Antibody substitutions against a Streptomycetaceae tetratricopeptide repeat protein

The target is a tetratricopeptide repeat protein from Streptomycetaceae, or possibly one domain of it: MLQPLLDDHGDDLNVRRLAARAYFTSAQLGRARQALEQLVTDLPDDSYLRLMLGRTLQRLSLHEQAAPHLKVAAAMTPEFA

The starting antibody Fv has a heavy chain (HC) and a light chain (LC), each numbered sequentially: VH: EVQLVQSGAEVKKPGASVKVSCKASGYTFTSYYMHWVRQAPGQGLEWMGRINPNDGLTNYAQKFQGRVTMTRDTSISTAYMELSRLRSDDTAVYYCARYRFDYWGQGTLVTVSS VL: QSVLTQPPSVSEAPRQRVTISCSGSSSNIGEMLVHWYQQLPGKAPKLLIYYNNKRAAGVSDRFSGSKSGTSASLAISGLQSEDEADYYCAAYDVSLNIWVFGGGTKLTVL

A model of the two together, with the target as the first chain:
């Protein structure tokens, strides 16, 4: 049911954060990656979004691409290390 | 209709400070980051920093750290950028821009001359 | 010397197609999505393309964007005199922790 909300509220950050989290937890990793790449681009200094993108990339076995995001997330919020 | 309306042009002496305002309308002010970008005469665009209007937290480009202060007043949907210890090479048009730089203010010319 | 490199100028005849390049690195275009802006003389920049290839609202389908590796391109087809402007690419740089804009490309329609 997320796609109709995204179609109507595509720029609402709360809706976009919710969608990214739902894709991640339901293992729709391709959709999670796309949503998180856009969110991280819009909010590049949000450590939680960086963590989620890094973790999504890890689950996709894209470890070289994941590393910079995880590094930034840990630097901003050491608990994420 | 989203609009960002900035304060008028300013002429300053070296060593002074300038505070530029950016009044937002047509959207929920606290839901979107506000960026400040400057453009020196005949030059390109230079990002200065951003503020999250919801909590007031900022992130500044290192070049401006210690000289720039970004604030907001949510009761009037207005963001502010103050640049201190002005130099002649701070002469530029200063823009506010929302979020993914999807809407821009009209720009504020700040001229720094002796 | 911009972190993102664009040609300083391009020109092409009316109704033709032009491509404006934007060259970056793995810490910006390689990891982040690219935006493109048009700046008409004396005006503020206007968003054309975001997230590499999505057109902003009201932007003609004559404008398109793409990204490959650490480079991005803006293509403008069916050139018109009102397309004469400066064009900027932008991306966040994760190593510098700043938004970076390309140096800009002045388009002339001859």
């Amino acid at each position: 049911m997320l796609q109709p909300l995204l179609d109507d509220h595509g720029d609402d950050l709360n809706v976009r954060r919710l969608a990214a989290r739902a894709y991640f937890t339901s293992a729709q990793l391709g959709r999670a990656r796309q949503a998180l790449e856009q969110l991280v681009t819009d909010l590049p200094d949000d450590s939680y979004l960086r963590l989620m993108l890094g973790r999504t990339l890890q689950r996709l076995s894209l470890h070289e691409q994941a590393a910079p995001h995880l590094k930034v997330a840990a630097a901003m919020t050491p608990e994420f290390a | 209709e989203v609009q960002l309306v900035q304060s008028g042009a300013e002429v300053k002496k070296p060593g002074a400070s300038v505070k530029v305002s950016c009044k937002a309308s047509g959207y929920t002010f606290t839901s979107y980051y506000m960026h400040w970008v400057r453009q020196a005469p005949g030059q390109g665009l230079e990002w200065m920093g951003r503020i999250n209007p919801n909590d007031g937290l900022t992130n500044y480009a290192q070049k401006f750290q210690g000289r720039v202060t970004m604030t907001r007043d949510t009761s009037i949907s207005t963001a502010y950028m103050e640049l201190s210890r002005l130099r002649s090479d701070d002469t530029a048009v200063y823009y506010c821009a929302r979020y993914r730089f999807d809407y821009w203010g009209q720009g504020t010319l700040v001229t720094v001359s002796s | 010397q911009s972190v993102l490199t664009q040609p300083p100028s391009v020109s092409e005849a009316p109704r033709q197609r032009v491509t404006i390049s934007c060259s970056g690195s793995s810490s910006n275009i390689g990891e982040m999505l690219v935006h493109w802006y048009q700046q008409l003389p004396g005006k503020a920049p206007k968003l054309l393309i975001y997230y590499n290839n999505k057109r902003a609202a009201g932007v003609s389908d004559r404008f398109s964007g793409s990204k490959s590796g650490t480079s991005a391109s803006l293509a403008i087809s069916g050139l018109q005199s009102e397309d004469e402007a400066d064009y900027y690419c932008a991306a966040y740089d994760v190593s510098l922790n700043i938004w970076v804009f390309g140096g800009g490309t002045k388009l002339t329609v001859l």

All structures and changes in binding here come from prediction, not measurement.

Trial 1. What does LC Y51S do? LC Tyr51, in CDR-L2, hydrogen-bonds to target Arg16 and Asp42 and packs against Gln38 and Asp42.

Result: The variant comes out far behind in the prediction, with no reliable placement on the target. Serine keeps a hydroxyl but is probably too short to reach the same partners. The starting sequence remains the working design.

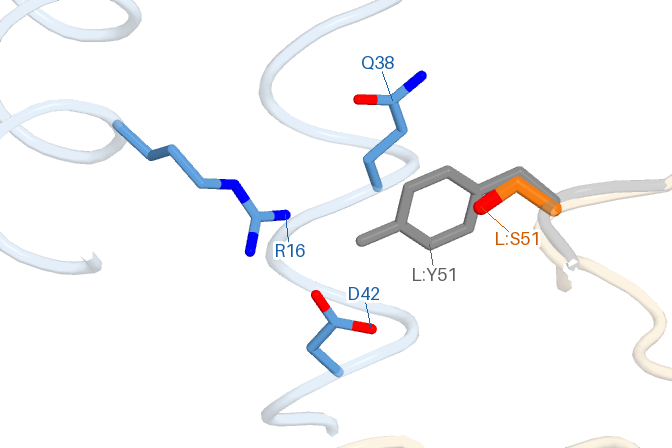
LC Y51S laid onto the earlier pose near target Arg16, Gln38 and Asp42, with the old side chain gray, the new one orange and target residues blue. Dashes in these pictures mark polar contacts in a single prediction; the text counts only contacts that most of the models share.

Trial 2. How does HC R100I + LC Y51F fare? HC Arg100, in CDR-H3, forms salt bridges with target Asp11 and Asp42, though it lies near the similarly charged Arg16. LC Tyr51 hydrogen-bonds to Arg16 and Asp42.

Result: The pair ranks far worse, and the model cannot settle on a pose. Both substitutions strip polar groups from a charged patch, so either could be responsible.

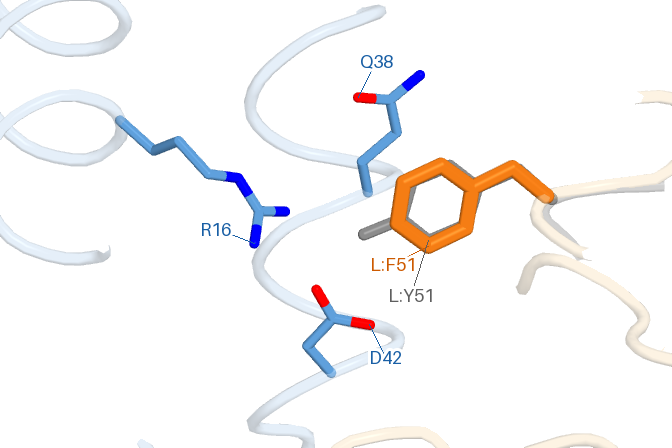
LC Y51F laid onto the earlier pose near target Arg16, Gln38 and Asp42.

Trial 3. What about LC Y92V + V94I, both in CDR-L3? LC Tyr92 rests on target Pro44, while LC Val94 only grazes Arg50 and Val72.

Result: The pair is predicted to be neutral and is not kept. LC Val92 packs against target Thr41 and Pro44, and LC Ile94 against Arg50, Pro68 and His69. LC Met32 also reaches Thr41, and LC Asn97 hydrogen-bonds to Arg50. Added contacts evidently need not improve a design.

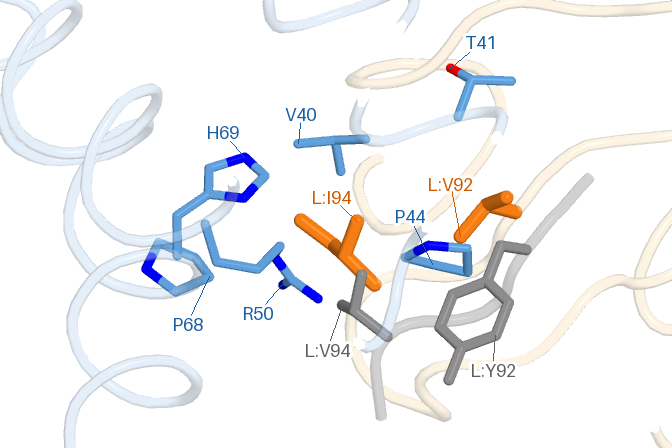
LC Y92V + V94I with target Thr41, Pro44, Arg50, Pro68 and His69.

Trial 4. What happens with LC Y51F alone? The ring of LC Tyr51 lies against target Gln38 and Asp42, and its hydroxyl can bond with Arg16 and Asp42.

Result: It underperforms badly in silico, yielding no trustworthy pose. Phenylalanine lacks only the hydroxyl, which suggests that those hydrogen bonds are central. This substitution would be enough to explain trial 2.

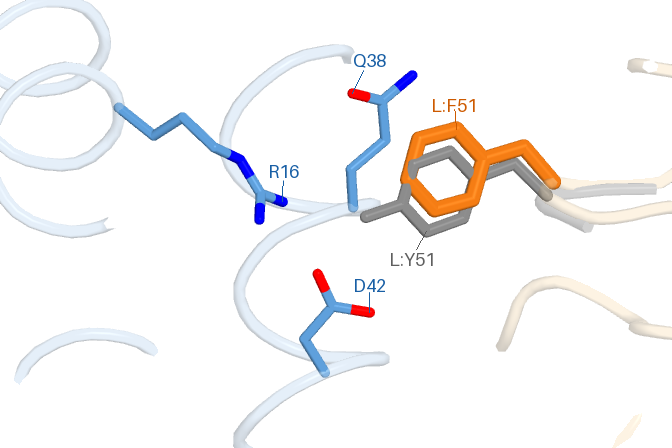
LC Y51F alone, laid onto the earlier pose beside target Arg16, Gln38 and Asp42.

Trial 5. What follows from HC Y33Q + LC V94T? HC Tyr33, in CDR-H1, packs against target Leu43, and LC Val94 brushes Arg50 and Val72.

Result: The pair comes out ahead in the prediction and becomes the working design. HC Gln33 still meets target Leu43, and LC Thr94 lightly touches Arg50. Smaller or more polar side chains may suit these spots, but the contacts change little and neither substitution can be credited from this trial.

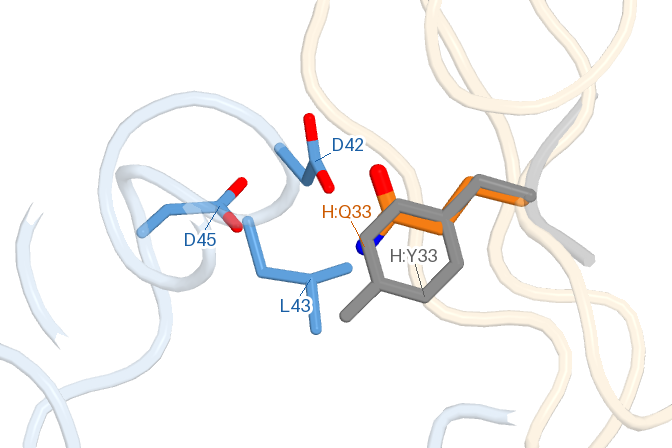
HC Y33Q with target Asp42, Leu43 and Asp45.

Trial 6. How does LC Y92I compare? LC Tyr92 sits against target Pro44.

Result: It ranks about the same and is set aside. LC Ile92 touches target Thr41 and Pro44, and the pose shifts. HC Arg50 gains packing with Pro44 and LC Met32 with Thr41, while LC Asn97 bonds to target Arg50. In exchange, HC Gln33 leaves Leu43, HC Tyr32 loses a hydrogen bond to the Asp11 backbone, and LC Leu33 loses its backbone bond to Thr41. Gains and losses seem to cancel.

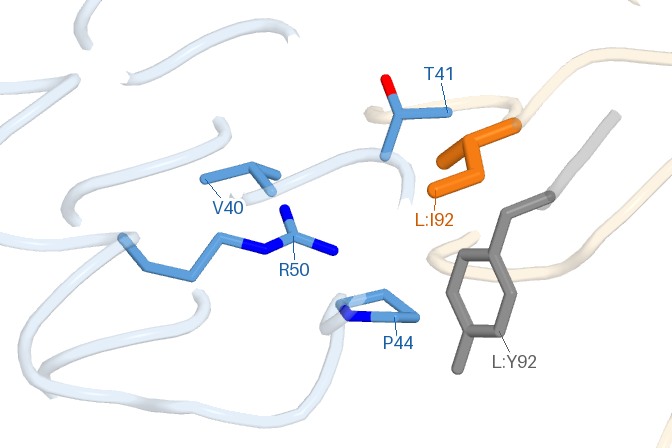
LC Y92I with target Val40, Thr41, Pro44 and Arg50.

Trial 7. What does LC Y51N + Y92V do? LC Tyr51 links target Arg16 and Asp42, and LC Tyr92 covers Pro44.

Result: By the model, this variant is far less likely to bind, and its placement is uncertain. Valine at LC 92 was tolerated in trial 3, so suspicion falls on LC Asn51, which can hydrogen-bond but lacks tyrosine's reach and ring.

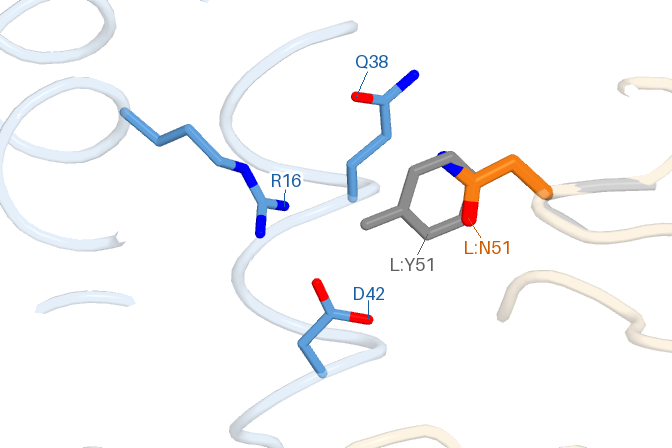
LC Y51N laid onto the earlier pose near target Arg16, Gln38 and Asp42.

Trial 8. What is the effect of LC W99T? LC Trp99, in CDR-L3, packs against target Thr41.

Result: The substitution is predicted to be deleterious. LC Thr99 makes no lasting contact with the target, presumably because it cannot span the space the large indole ring fills.

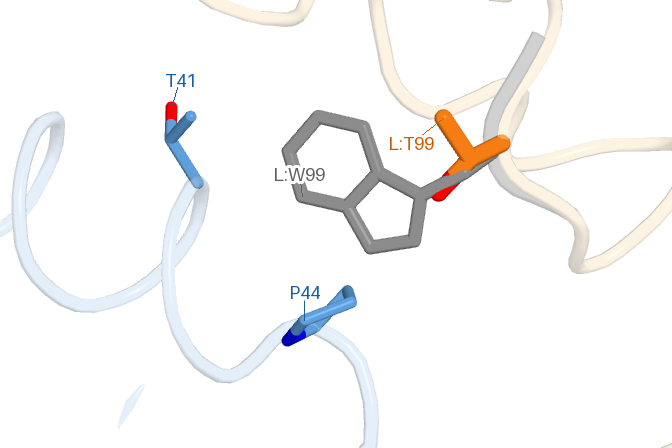
LC W99T with target Thr41 and Pro44.

Trial 9. How about HC Y99Q + LC W99V? HC Tyr99, in CDR-H3, packs against target Leu13 and Asp42 and hydrogen-bonds to Arg16 and Asp42. LC Trp99 leans on Thr41.

Result: This pair ranks worse. HC Gln99 keeps the packing but not the hydrogen bonds, and LC Val99 has no stable hold on the target. Shrinking LC Trp99 was already costly alone, so the share due to HC Y99Q is unknown.

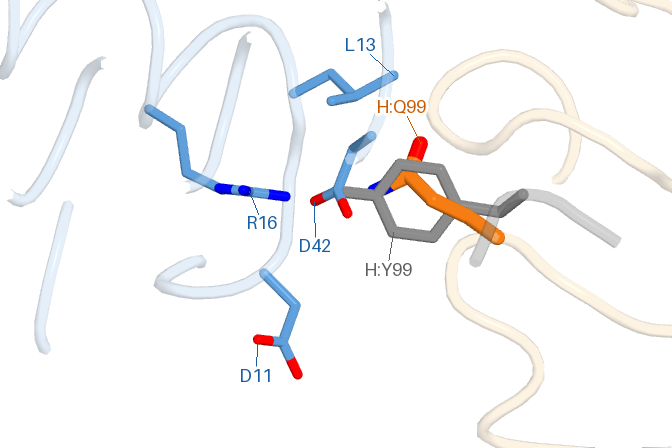
HC Y99Q with target Asp11, Leu13, Arg16 and Asp42.

Trial 10. What does HC Q33R bring? HC Gln33 packs against target Leu43.

Result: The prediction is essentially unchanged, and glutamine stays. HC Arg33 keeps the Leu43 contact and adds a salt bridge to target Asp45, while HC Tyr32 loses its bond to the Asp11 backbone. The bridge may add little because HC Arg50 already pairs with Asp45.

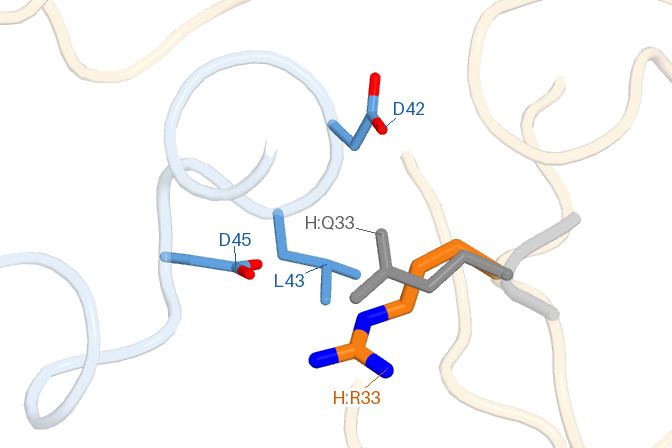
HC Q33R with target Asp42, Leu43 and Asp45.

Trial 11. What happens with HC R100Y? HC Arg100 pairs with target Asp11 and Asp42, close to Arg16.

Result: The variant falls far behind in the prediction, and no dependable pose emerges. The likely reading is that attraction to the aspartates outweighs repulsion from Arg16, although tyrosine's shape may also fit poorly.

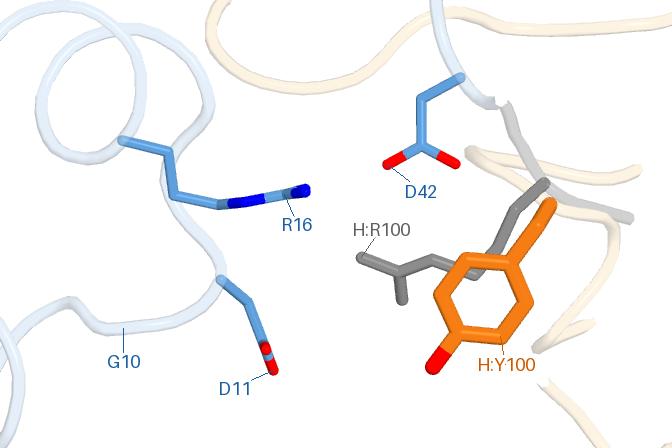
HC R100Y with target Gly10, Asp11, Arg16 and Asp42.

Trial 12. How does LC E31Y fare? LC Glu31, in CDR-L1, lies against target Pro68.

Result: It outperforms the working design in silico and replaces it. LC Tyr31 also packs against Pro68, while HC Tyr32 loses its bond to the target Asp11 backbone. Aromatic rings often sit well on proline, and removing a negative charge in the vicinity of target Glu64 may help too.

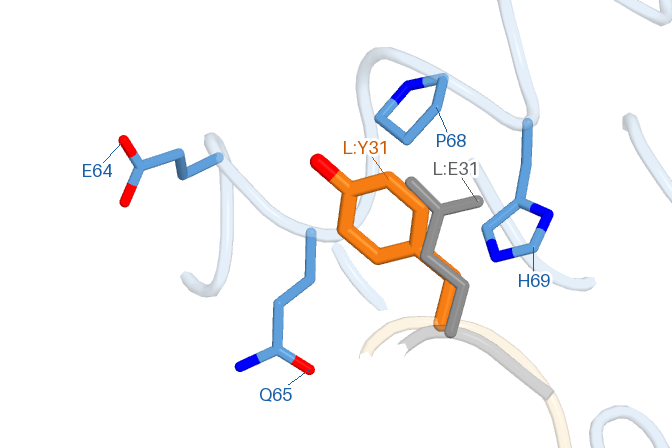
LC E31Y with target Glu64, Gln65, Pro68 and His69.

Trial 13. What about LC L33S + Y51W? LC Leu33, in CDR-L1, packs against target Glu37, Gln38 and Thr41, and its backbone bonds to Thr41. LC Tyr51 engages Arg16, Gln38 and Asp42.

Result: The pair ranks far worse and cannot be docked with confidence. Tryptophan is bulkier than tyrosine and lacks its hydroxyl, while serine would give up much of leucine's packing. Given the earlier losses at LC 51, this says little about LC 33 alone.

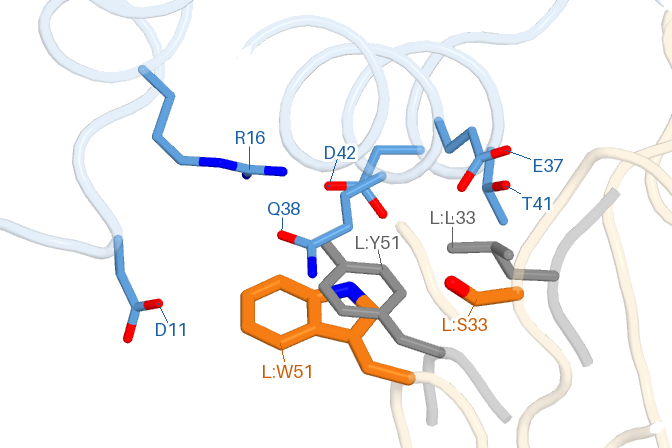
LC L33S + Y51W laid onto the earlier pose near target Arg16, Glu37, Gln38, Thr41 and Asp42.

Trial 14. What does the reversion LC T94V do? LC Thr94 makes only glancing contact with target Arg50 and Val72.

Result: The model finds this variant less likely to bind, so threonine stays. LC Val94 packs against target Pro68 instead. The side chains are similar in size, so threonine's hydroxyl probably suits the surroundings of Arg50. This supports a contribution from LC V94T in trial 5.

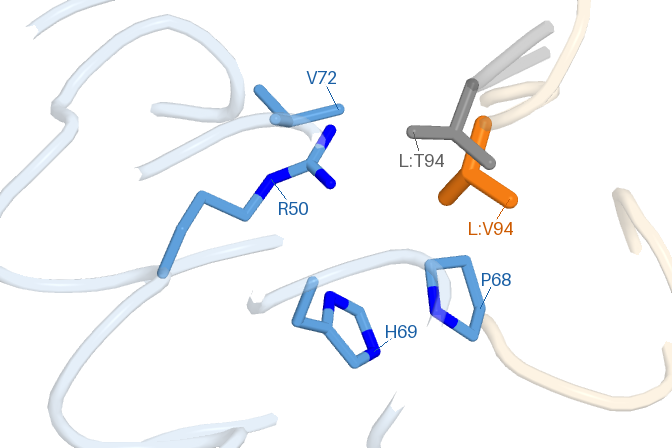
LC T94V with target Arg50, Pro68, His69 and Val72.

Trial 15. How does HC Q33V compare? HC Gln33 rests on target Leu43.

Result: It is predicted to be neutral and is not adopted. HC Val33 meets Leu43 as well. Tyrosine, glutamine, arginine and valine all make this contact, suggesting that the position demands no particular chemistry.

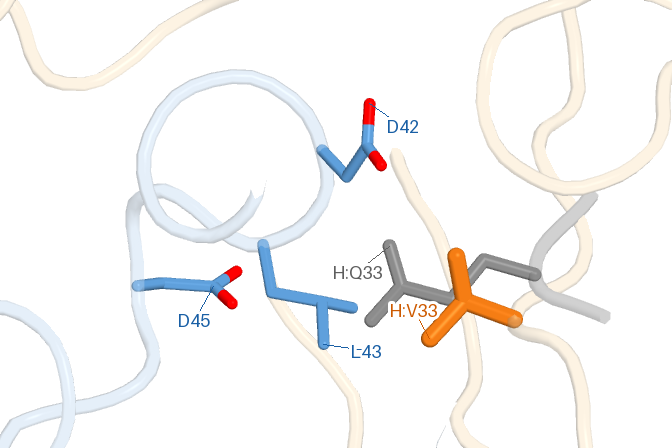
HC Q33V with target Asp42, Leu43 and Asp45.

Trial 16. What follows from LC M32F? LC Met32, in CDR-L1, packs against target Val40.

Result: The substitution is predicted to be beneficial and joins the working design. LC Phe32 keeps Val40 and also reaches target Arg50. A rigid ring plausibly covers both better, and aromatic faces pair well with arginine's positive charge.

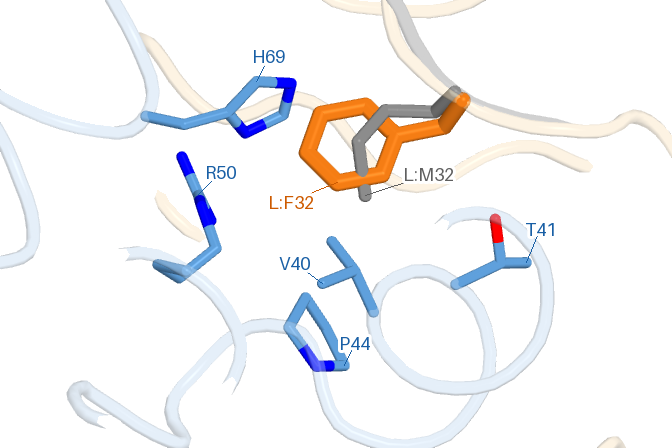
LC M32F with target Val40, Thr41, Pro44, Arg50 and His69.

Trial 17. What does LC Y51V do? LC Tyr51 still bonds to target Arg16 and Asp42 and packs against Gln38.

Result: It underperforms by a wide margin in silico. LC Val51 makes no consistent contact, and the pose moves. HC Ser31 now bonds to target Asp12, HC Arg50 bonds to the Asp45 backbone, and LC Phe32 meets Pro44. HC Asn59 loses Asp45, LC Tyr31 leaves Pro68, and HC Arg100 moves away from Arg16. A short nonpolar side chain apparently cannot anchor the original arrangement.

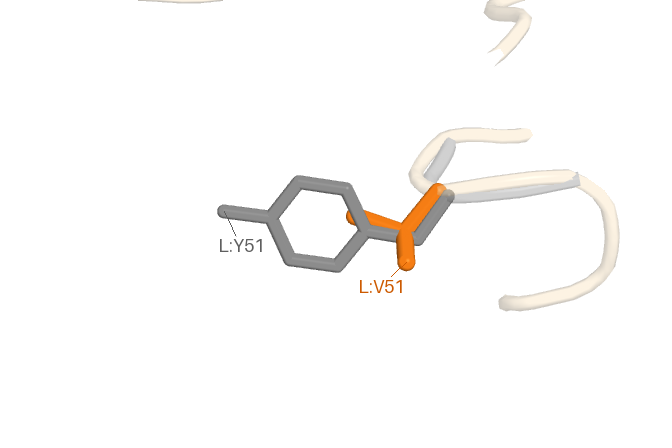
LC Y51V, with the old binder laid onto the new pose and no target residue close enough to draw.

The best design overall carries HC Y33Q + LC E31Y + M32F + V94T. It ranks far better than the start, and its predicted interface is confident. Its sequence is: VH: EVQLVQSGAEVKKPGASVKVSCKASGYTFTSYQMHWVRQAPGQGLEWMGRINPNDGLTNYAQKFQGRVTMTRDTSISTAYMELSRLRSDDTAVYYCARYRFDYWGQGTLVTVSS VL: QSVLTQPPSVSEAPRQRVTISCSGSSSNIGYFLVHWYQQLPGKAPKLLIYYNNKRAAGVSDRFSGSKSGTSASLAISGLQSEDEADYYCAAYDTSLNIWVFGGGTKLTVL

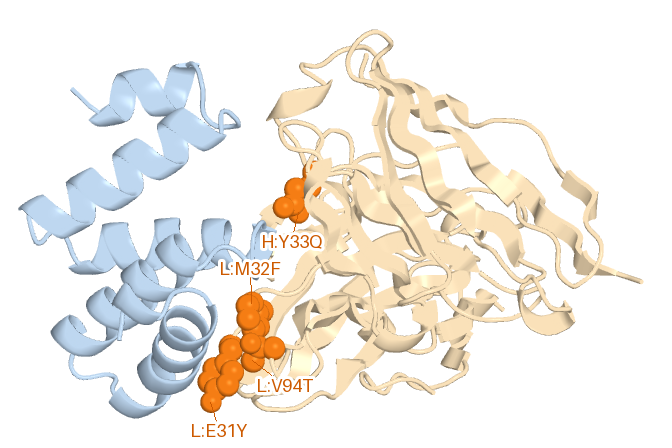
The final complex, with the target pale blue, the binder pale orange and side chains that differ from the start as orange spheres.

The predictions favor, above all, tyrosine at LC 51, offering both a ring and a hydroxyl to target Arg16, Gln38 and Asp42. HC Tyr99 also bonds to Arg16 and Asp42, though it was never changed alone. Arginine is favored at HC 100, with some doubt about why, since its earlier salt bridges are absent from the final model. LC 99 appears to need a large side chain to reach target Thr41.

The predicted gains come from aromatic rings at LC 31, against target Pro68, and at LC 32, against Val40 and Arg50. They also come from the small, polar LC Thr94, which hydrogen-bonds to target Arg50 in the final model. LC Leu33 on the Glu37 to Thr41 stretch, and HC Arg50 and Asn59 at target Asp45, are retained without separate tests. HC 33 and LC 92 tolerate varied side chains.

The predictions argue against replacing LC Tyr51, even with phenylalanine, against swapping HC Arg100 for an uncharged residue, and against shrinking LC Trp99. They also caution against assuming that an extra contact or salt bridge makes a better design.